Ranking minibinder variants against a winged helix protein

A loop histidine, polar and aromatic at once, stood out among the many nonpolar side chains of this site on a winged helix DNA-binding domain-containing protein. All structures and binding effects described here were predicted by a model, and none is an experimental finding.

The target sequence was: MNDKNAEEDPSFLLGKINRVIHEPGRLMIMAHLAVLDRADFLFLKRQTGLTWGNLSAHISKLEAVGYLDVEKEFVDKKPHTTLHLTDKGRTAFQTYRQRMKHVFEDVVPE

The starting minibinder, 77 residues long, was: SFAAAFLTWYKLFYKVAAVLRILAKAKKLGKKGAKTAKKALKILRKLKKMYREAIKEYEKAFEEVKKEIRKFAGEDQ

Modelled complex:
């Protein structure tokens, strides 16, 4: 469906915000991985304050859309989960930040 | 903290989105919506100022994270 008001309609511009990233838990995960390159599951749990279940669900969602990779290995005979952004995820986060900036700086009037 | 800055940014976006919808509806009503449109514009200007303050806070937190990363990389003896 084409929206003939797309360029001037604030609701349409806001609708272009990436909804996978625009969720508090997933936003925090993406932001940390964008800065840190790689992080383990426990680090992200501490930094986000999410439960194990919620963090796992958010990571699964981000992995399913191709925004992060999950690497599982054993460290001292225990499972260890490490996460990093894919190129697609890094680009998606950059686009998300640019659209948020556009809303506040260009769409919100002076 | 870094996480707090992003949550502030997230909350401001939701508030801006809601007020932008109110402004759009008020503009469609013409004169009947003029008082509401004026009030919505005042709120949006306040939210924009809060956004600019949150960006400065985010930049400070980001530089602190970069400093910690550099400290690990530079202090490795």
């Amino acid at each position: 469906m084409n929206d003939k008001n797309a360029e001037e309609d604030p609701s349409f511009l806001l609708g272009k915000i990436n909804r996978v990233i625009h969720e508090p838990g997933r936003l925090m995960i993406m932001a940390h991985l964008a800065v840190l390159d790689r992080a383990d599951f426990l680090f992200l749990k501490r930094q986000t304050g999410l439960t194990w279940g919620n963090l796992s669900a958010h990571i699964s969602k981000l992995e399913a859309v191709g925004y992060l990779d999950v690497e599982k290995e054993f460290v001292d005979k225990k499972p260890h989960t490490t996460l990093h952004l894919t190129d697609k995820g890094r680009t998606a986060f950059q686009t998300y930040r640019q659209r948020m900036k556009h809303v506040f700086e260009d769409v919100v009037p002076e | 903290s870094f996480a707090a800055a992003f949550l502030t940014w997230y909350k401001l976006f939701y508030k801006v989105a809601a007020v932008l919808r109110i402004l759009a509806k008020a503009k469609k009503l013409g004169k009947k919506g003029a008082k509401t449109a004026k009030k919505a514009l005042k709120i949006l200007r306040k939210l924009k100022k809060m956004y600019r303050e949150a960006i400065k806070e985010y930049e400070k937190a980001f530089e602190e994270v970069k400093k910690e990363i550099r400290k690990f990389a530079g202090e490795d003896q």

The binder's first helix laid Y10 and F13 against that histidine, target H22, and set F6 against target L27 and A31. Its second helix brought R45, K48 and R52 to the target's acidic C-terminal end, and F62 and I69 to the region around target V35. Each round mutated the best design so far, called the incumbent, and compared the variant with it.

Given L7E, the first variant was expected to surpass the starting design in binding the target. Binder L7 had rested on target P24, which the glutamate only grazed. Elsewhere, binder W9 gained contact with target L27 and a hydrogen bond to target Y96, while binder Y14 reached target L14. The benefit may have come from these neighboring adjustments, since the glutamate did little directly. L7E was carried forward.

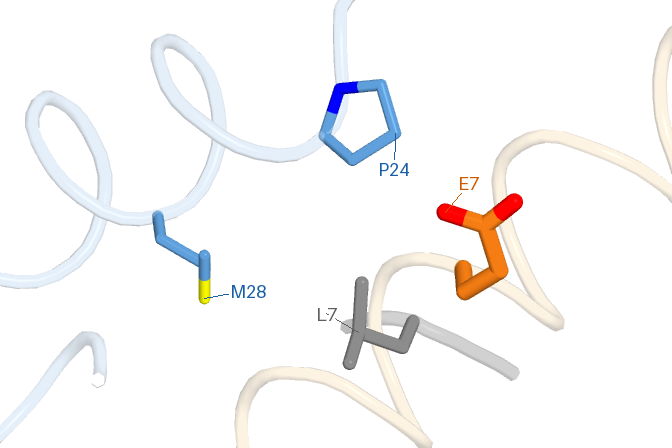
Binder mutation L7E, with the old side chain in gray, the new one in orange, and target P24 and M28 in blue. Dashes in these pictures mark polar contacts in a single prediction; the discussion ignores those that don't recur across predictions.

Round two tried L20K, and predicted binding moved downward. Binder L20 had leaned against target V107, whereas the lysine variant could not be placed reliably. A charged side chain probably suited this nonpolar contact poorly, because shielding a charge from water is costly. Leucine stayed.

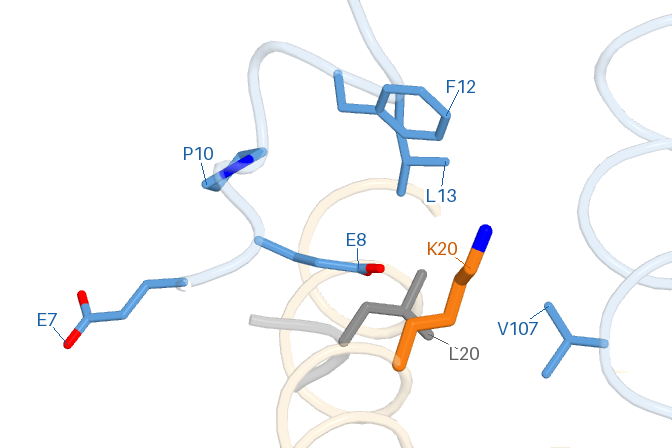
Binder L20K among target residues including P10, F12, L13 and V107.

The R21K variant had a predicted affinity similar to the incumbent's. Both arginine and lysine lay against target P10, and both offer a long, flexible chain with a positive tip, which likely made them interchangeable here. Binder R21 was retained.

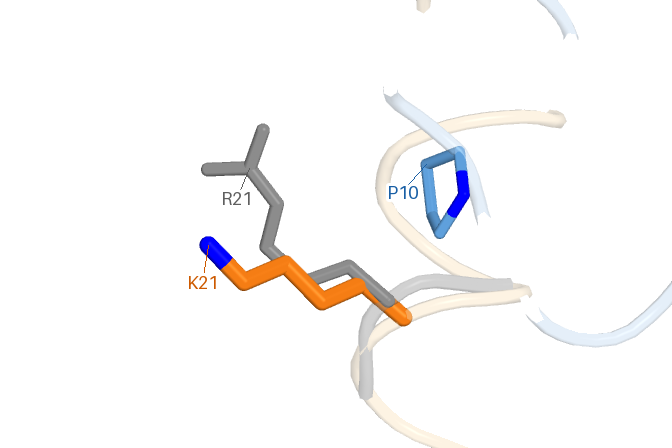
Binder R21K beside target P10.

Given F6V and R52P together, the next variant was expected to fall far short of the incumbent in binding. Binder F6 had covered target L27, M28 and A31, and binder R52 had formed a salt bridge with target E105. The double mutant had no dependable modelled position. Proline removes the charge and tends to break a helix, making it a plausible cause, but this round could not separate the mutations. Neither was kept.

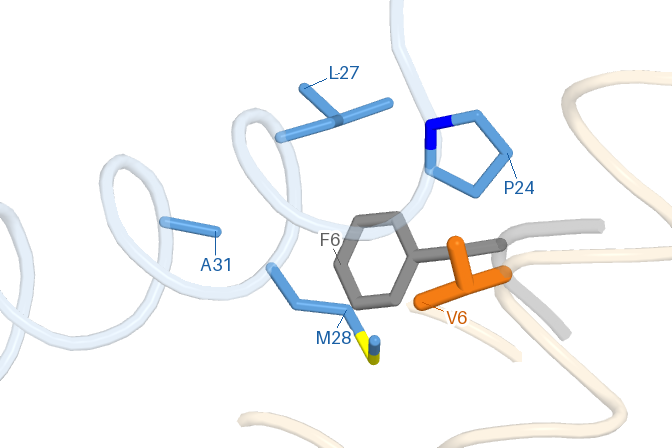
Binder F6V, with the variant laid onto the earlier design's pose, near target P24, L27, M28 and A31.

With F13N in round five, predicted binding went steeply downward. Binder F13 had nestled among target L14, I17, H22 and M100, and the asparagine variant yielded no trustworthy arrangement. A small polar amide presumably could not replace a broad ring in such largely hydrophobic surroundings. The incumbent stood.

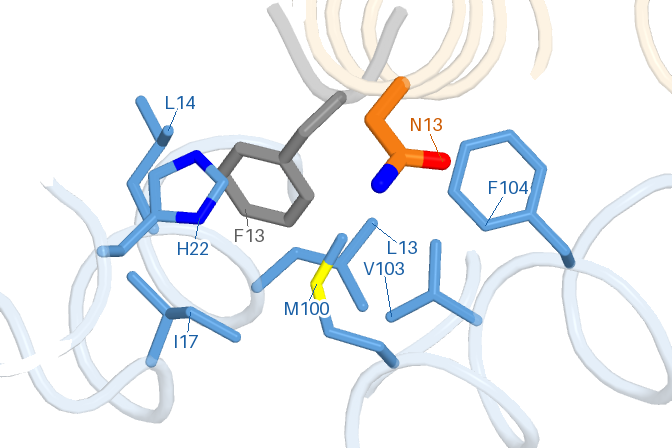
Binder F13N, overlaid on the earlier design's pose, amid target L14, I17, H22, M100 and F104.

The I69Y variant showed higher predicted affinity than the incumbent. Late in the second helix, binder I69 had touched target F43. Tyrosine kept that contact, extended to target L36, A39 and D40, and formed hydrogen bonds with D40, including to its backbone. A larger ring tipped with a hydroxyl appeared well matched to a loop offering both nonpolar surface and polar partners. Binder F2, V65 and E68 also gained contact with target A31, H32 and F43, respectively, although binder A3 left target M28 and binder W9 lost its links to target L27 and Y96. I69Y joined the incumbent.

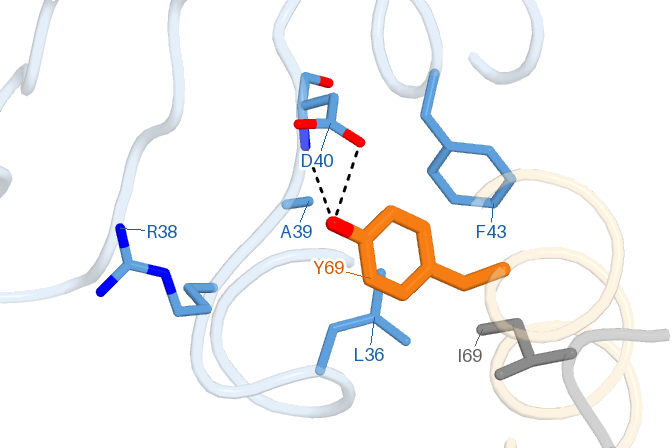
Binder I69Y with target L36, R38, A39, D40 and F43.

Given F6V alone, the variant in round seven was expected to outdo the incumbent in binding. Valine met the same target residues as phenylalanine had: L27, M28 and A31. Binder W9 gained target F93, binder F13 gained target F104, and binder V65 shifted from target H32 and L36 to F43, while binder V16 lost target V108. The smaller side chain may have let the helices settle differently. F6V was adopted. This pointed to R52P as the likelier problem in round four, although the background now included I69Y.

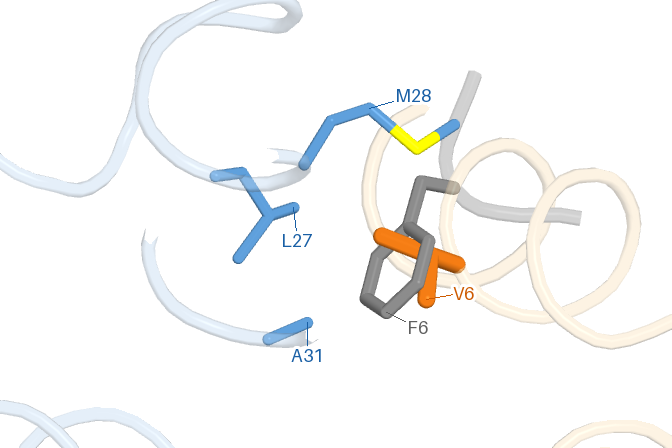
Binder F6V facing target L27, M28 and A31.

Round eight introduced Y14E, and the direction of predicted binding was upward. By this stage binder Y14, in the first helix, had no lasting contact with the target. Glutamate formed a hydrogen bond with target H22, and binder V65 regained target L36. A carboxylate can accept a hydrogen bond from a histidine ring, which may have contributed to the gain. Y14E was carried forward.

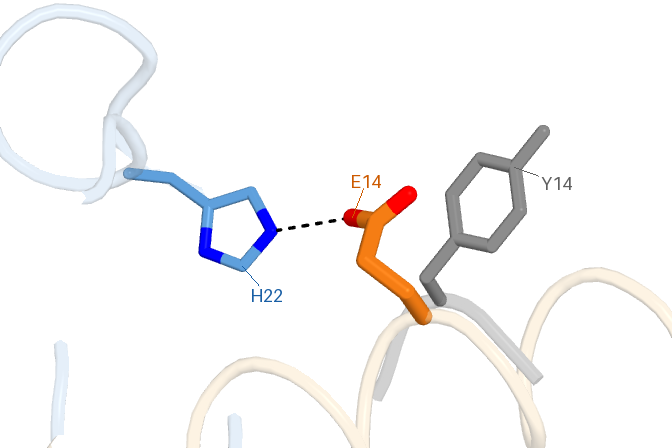
Binder Y14E next to target H22.

For L44M, computed affinity was close to the incumbent's. Binder L44, in the second helix, had contacted target V108. The longer methionine reached target P109 as well, while binder Y10 lost target L27. Either hydrophobic side chain seemed adequate, and leucine remained.

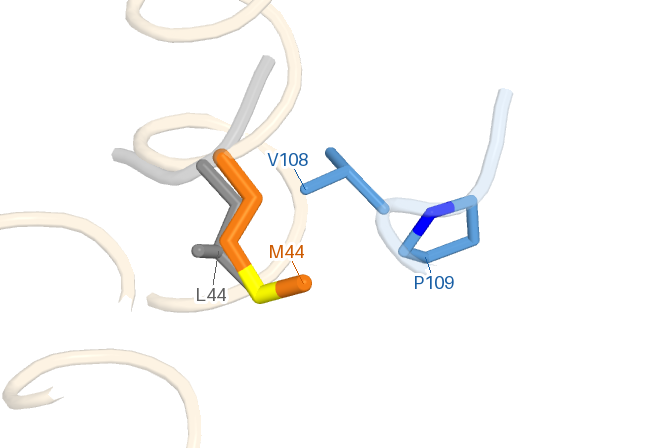
Binder L44M alongside target V108 and P109.

Given E68V, the variant was expected to roughly equal the incumbent in binding. Binder E68 had lain against target F43 and hydrogen-bonded to target Q47. Valine preserved only the F43 contact, and binder V65 lost target L36 and F43. An exposed hydrogen bond competes with water, which could explain why this one mattered little. The mutation was not kept.

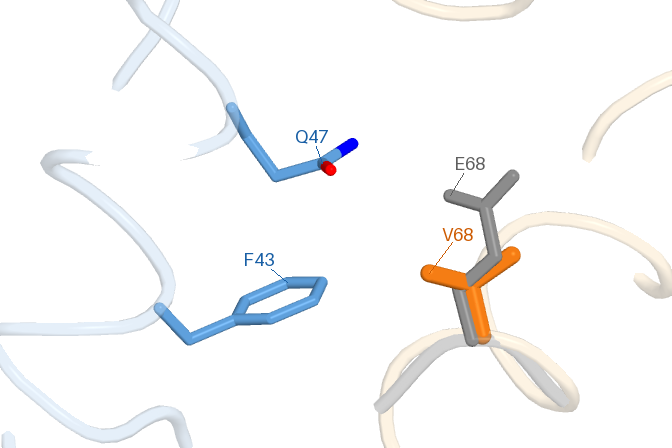
Binder E68V near target F43 and Q47.

E68D, at the same position, left predicted binding essentially level. Aspartate kept the charge and the contact with target F43, but the shorter side chain made no hydrogen bond to target Q47. This again suggested that the bond was dispensable. Binder E68 stayed.

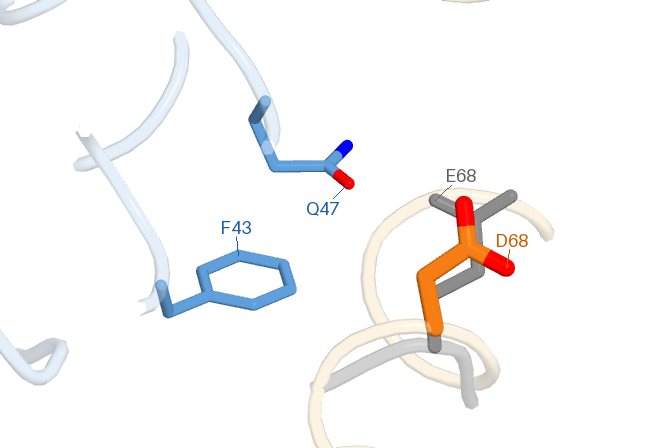
Binder E68D with target F43 and Q47.

The V16G variant was comparable to the incumbent in modelled affinity. Binder V16 had sat against target F104, which glycine scarcely reached, and binder L12 lost its contact with F104 too. Removing nonpolar surface and putting glycine in a helix often carry a cost, so the contacts did not explain this tolerance. Valine was retained.

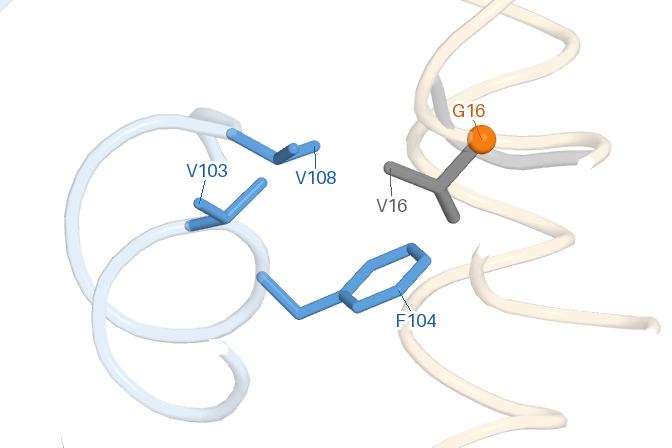
Binder V16G opposite target V103, F104 and V108.

Given E7L and F62A together, the variant in round thirteen was expected to bind better than the incumbent. Binder E7 had only brushed target M28, whereas the restored leucine engaged both P24 and M28, a nonpolar pair suited to it. At binder position 62, alanine maintained the contact with target V35 despite losing the ring. Binder L20, L44 and Y51 picked up target P10, P109 and E105, respectively. Binder R52 lost its salt bridge to target E105, and binder V65 withdrew from target V35 and L36. Both mutations were adopted, and neither could be credited alone. Since L7E had helped earlier, the preference at position 7 may have depended on the rest of the binder.

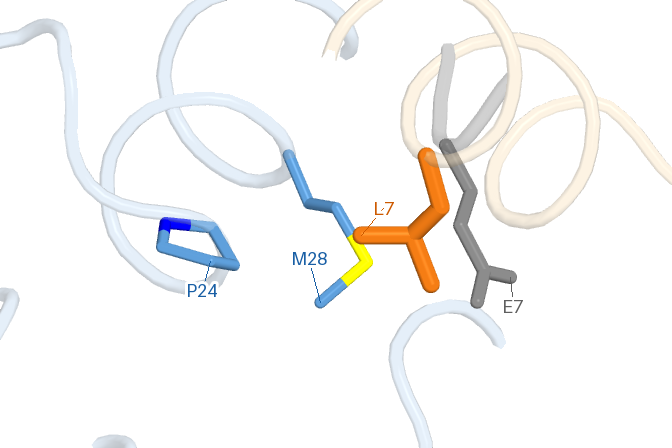
Binder E7L beside target P24 and M28.

Round fourteen tested R52N, with no clear movement in predicted binding. Binder R52 had by then paired with target E110 in a salt bridge. Asparagine made no persistent contact, and binder Y51 lost target E105. A charge pair at the very end of the target chain was perhaps too mobile to contribute much. Arginine remained.

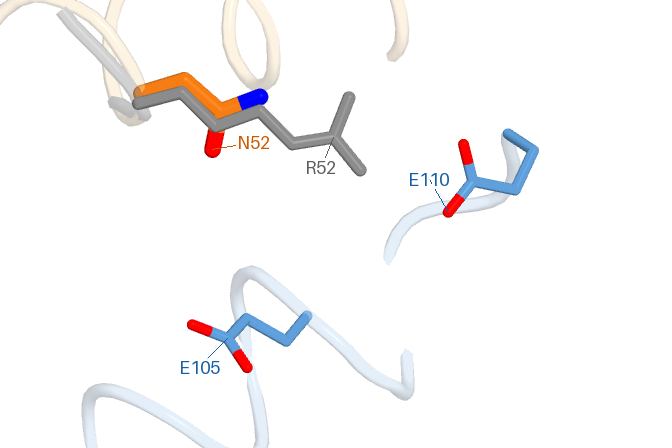
Binder R52N near target E105 and E110.

The variant combining Y10W and E68A had about the same predicted affinity as the incumbent. Like binder Y10, tryptophan contacted target H22, P24 and L27, and it added a hydrogen bond to H22. Binder A68 kept target F43 but lacked the bond to target Q47, while binder R52 regained a salt bridge with target E105. The effects could have been individually small or could have cancelled. Neither mutation advanced.

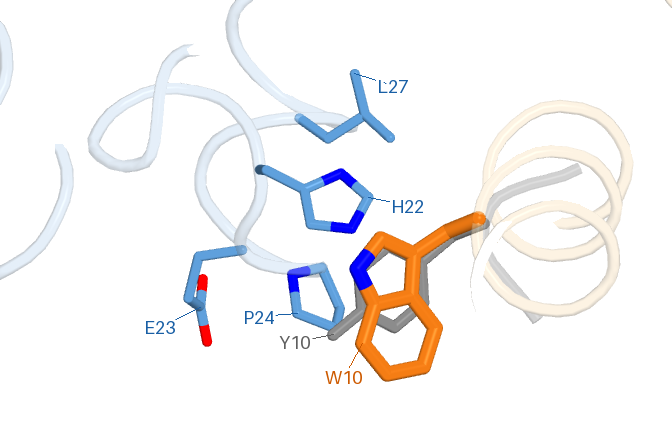
Binder Y10W among target H22, E23, P24 and L27.

Given R21N, the variant was expected to bind about as well as the incumbent. Binder R21 now only skimmed target P10 and L14, and asparagine did likewise. Length and charge apparently counted for little at this edge of the interface, and the incumbent was unchanged.

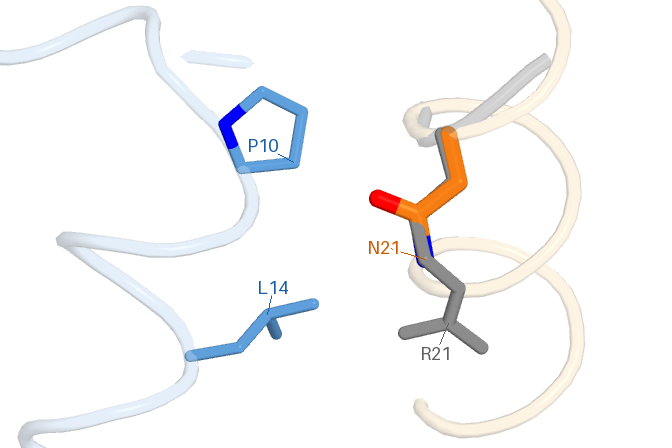
Binder R21N beside target P10 and L14.

A37V shifted predicted binding in neither direction appreciably. At this second-helix position, neither alanine nor valine held a stable contact with the target, so the extra bulk presumably had nothing to engage. Binder A37 was kept.

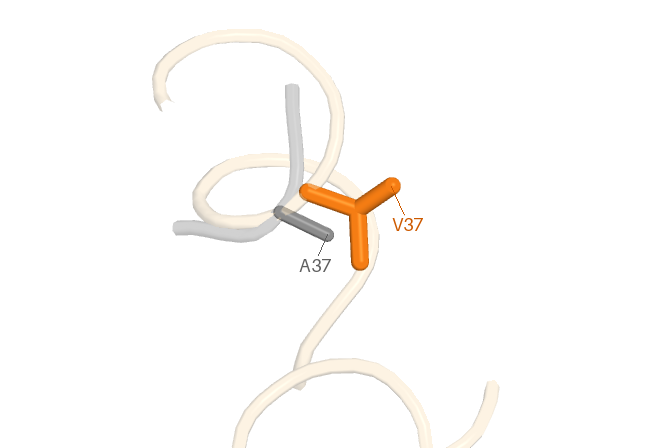
Binder A37V, with no target residue close enough to be drawn.

The E14L variant was similar to the incumbent in computed affinity. Leucine gave up binder E14's hydrogen bond and made only glancing contact with target H22, while binder L44 lost target P109. The hydrogen bond therefore seemed inessential, and the earlier gain from Y14E may have owed something to removing the tyrosine. Glutamate stayed.

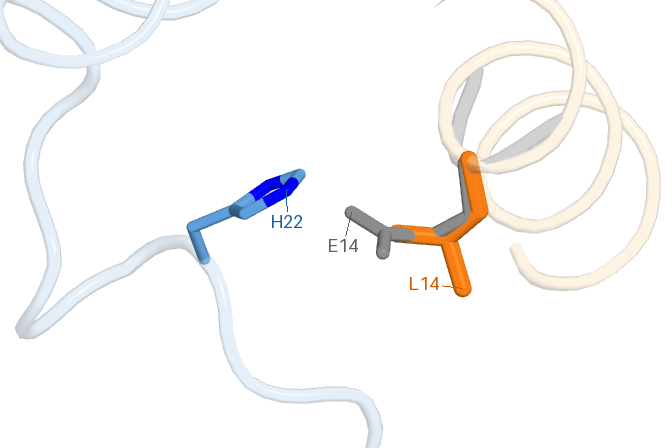
Binder E14L next to target H22.

Given R21M, the variant was expected to be on a par with the incumbent in binding. Where binder R21 had hardly reached target P10 and L14, methionine settled against both and against target S11. Binder Y51 also gained a hydrogen bond to target E105. The added contacts brought no evident advantage, consistent with a tolerant edge position, and R21M was not adopted.

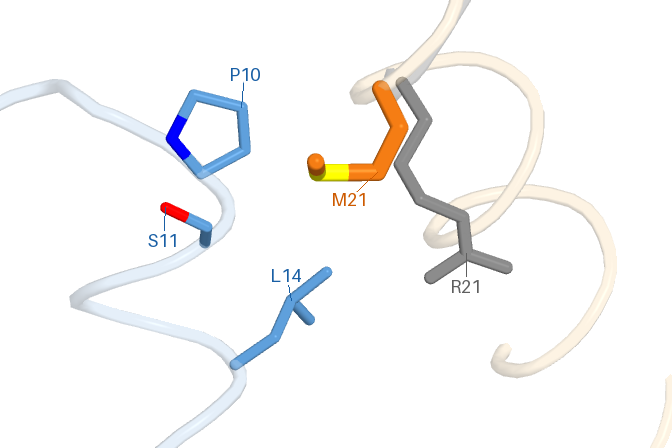
Binder R21M with target P10, S11 and L14.

The best design overall was the incumbent from round thirteen, which ranked far above the start in predicted binding and had a confidently modelled interface. It carried F6V, Y14E, F62A and I69Y, with position 7 back at its original leucine.

Its sequence was: SFAAAVLTWYKLFEKVAAVLRILAKAKKLGKKGAKTAKKALKILRKLKKMYREAIKEYEKAAEEVKKEYRKFAGEDQ

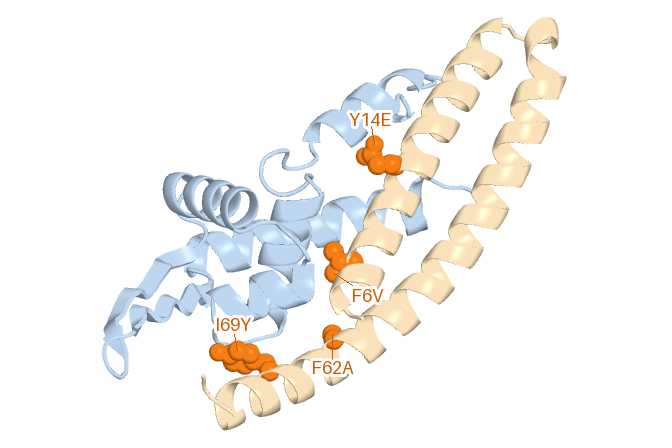
The whole final complex, with the target in pale blue, the binder in pale orange, and the side chains that differ from the start as orange spheres.

For this target, the predictions favored a hydrophobic face on the binder's first helix. The clearest requirements were a large nonpolar side chain at position 13, where phenylalanine met target L14, I17, H22, M100, V103 and F104, and a nonpolar one at position 20, against target P10 and V107. Valine was preferred to phenylalanine at binder position 6 once Y69 was present, and glutamate to tyrosine at position 14, where leucine did about as well. The aromatic binder residues W9 and Y10 also lined this face, though their necessity was untested.

On the second helix, the predictions favored tyrosine at binder position 69, with its ring near target L36 and F43 and hydrogen bonds to target D40. Binder A62 was supported only in combination with L7. Binder L44 or M44 suited target V108, while R45 and K48 held the target's tail in the model but were never varied. Binder positions 16, 21, 37 and 68 tolerated the substitutions tried, as did position 52 with asparagine. The predictions argued against a small polar residue at 13, a lysine at 20 and, most likely, a proline within the helix at 52.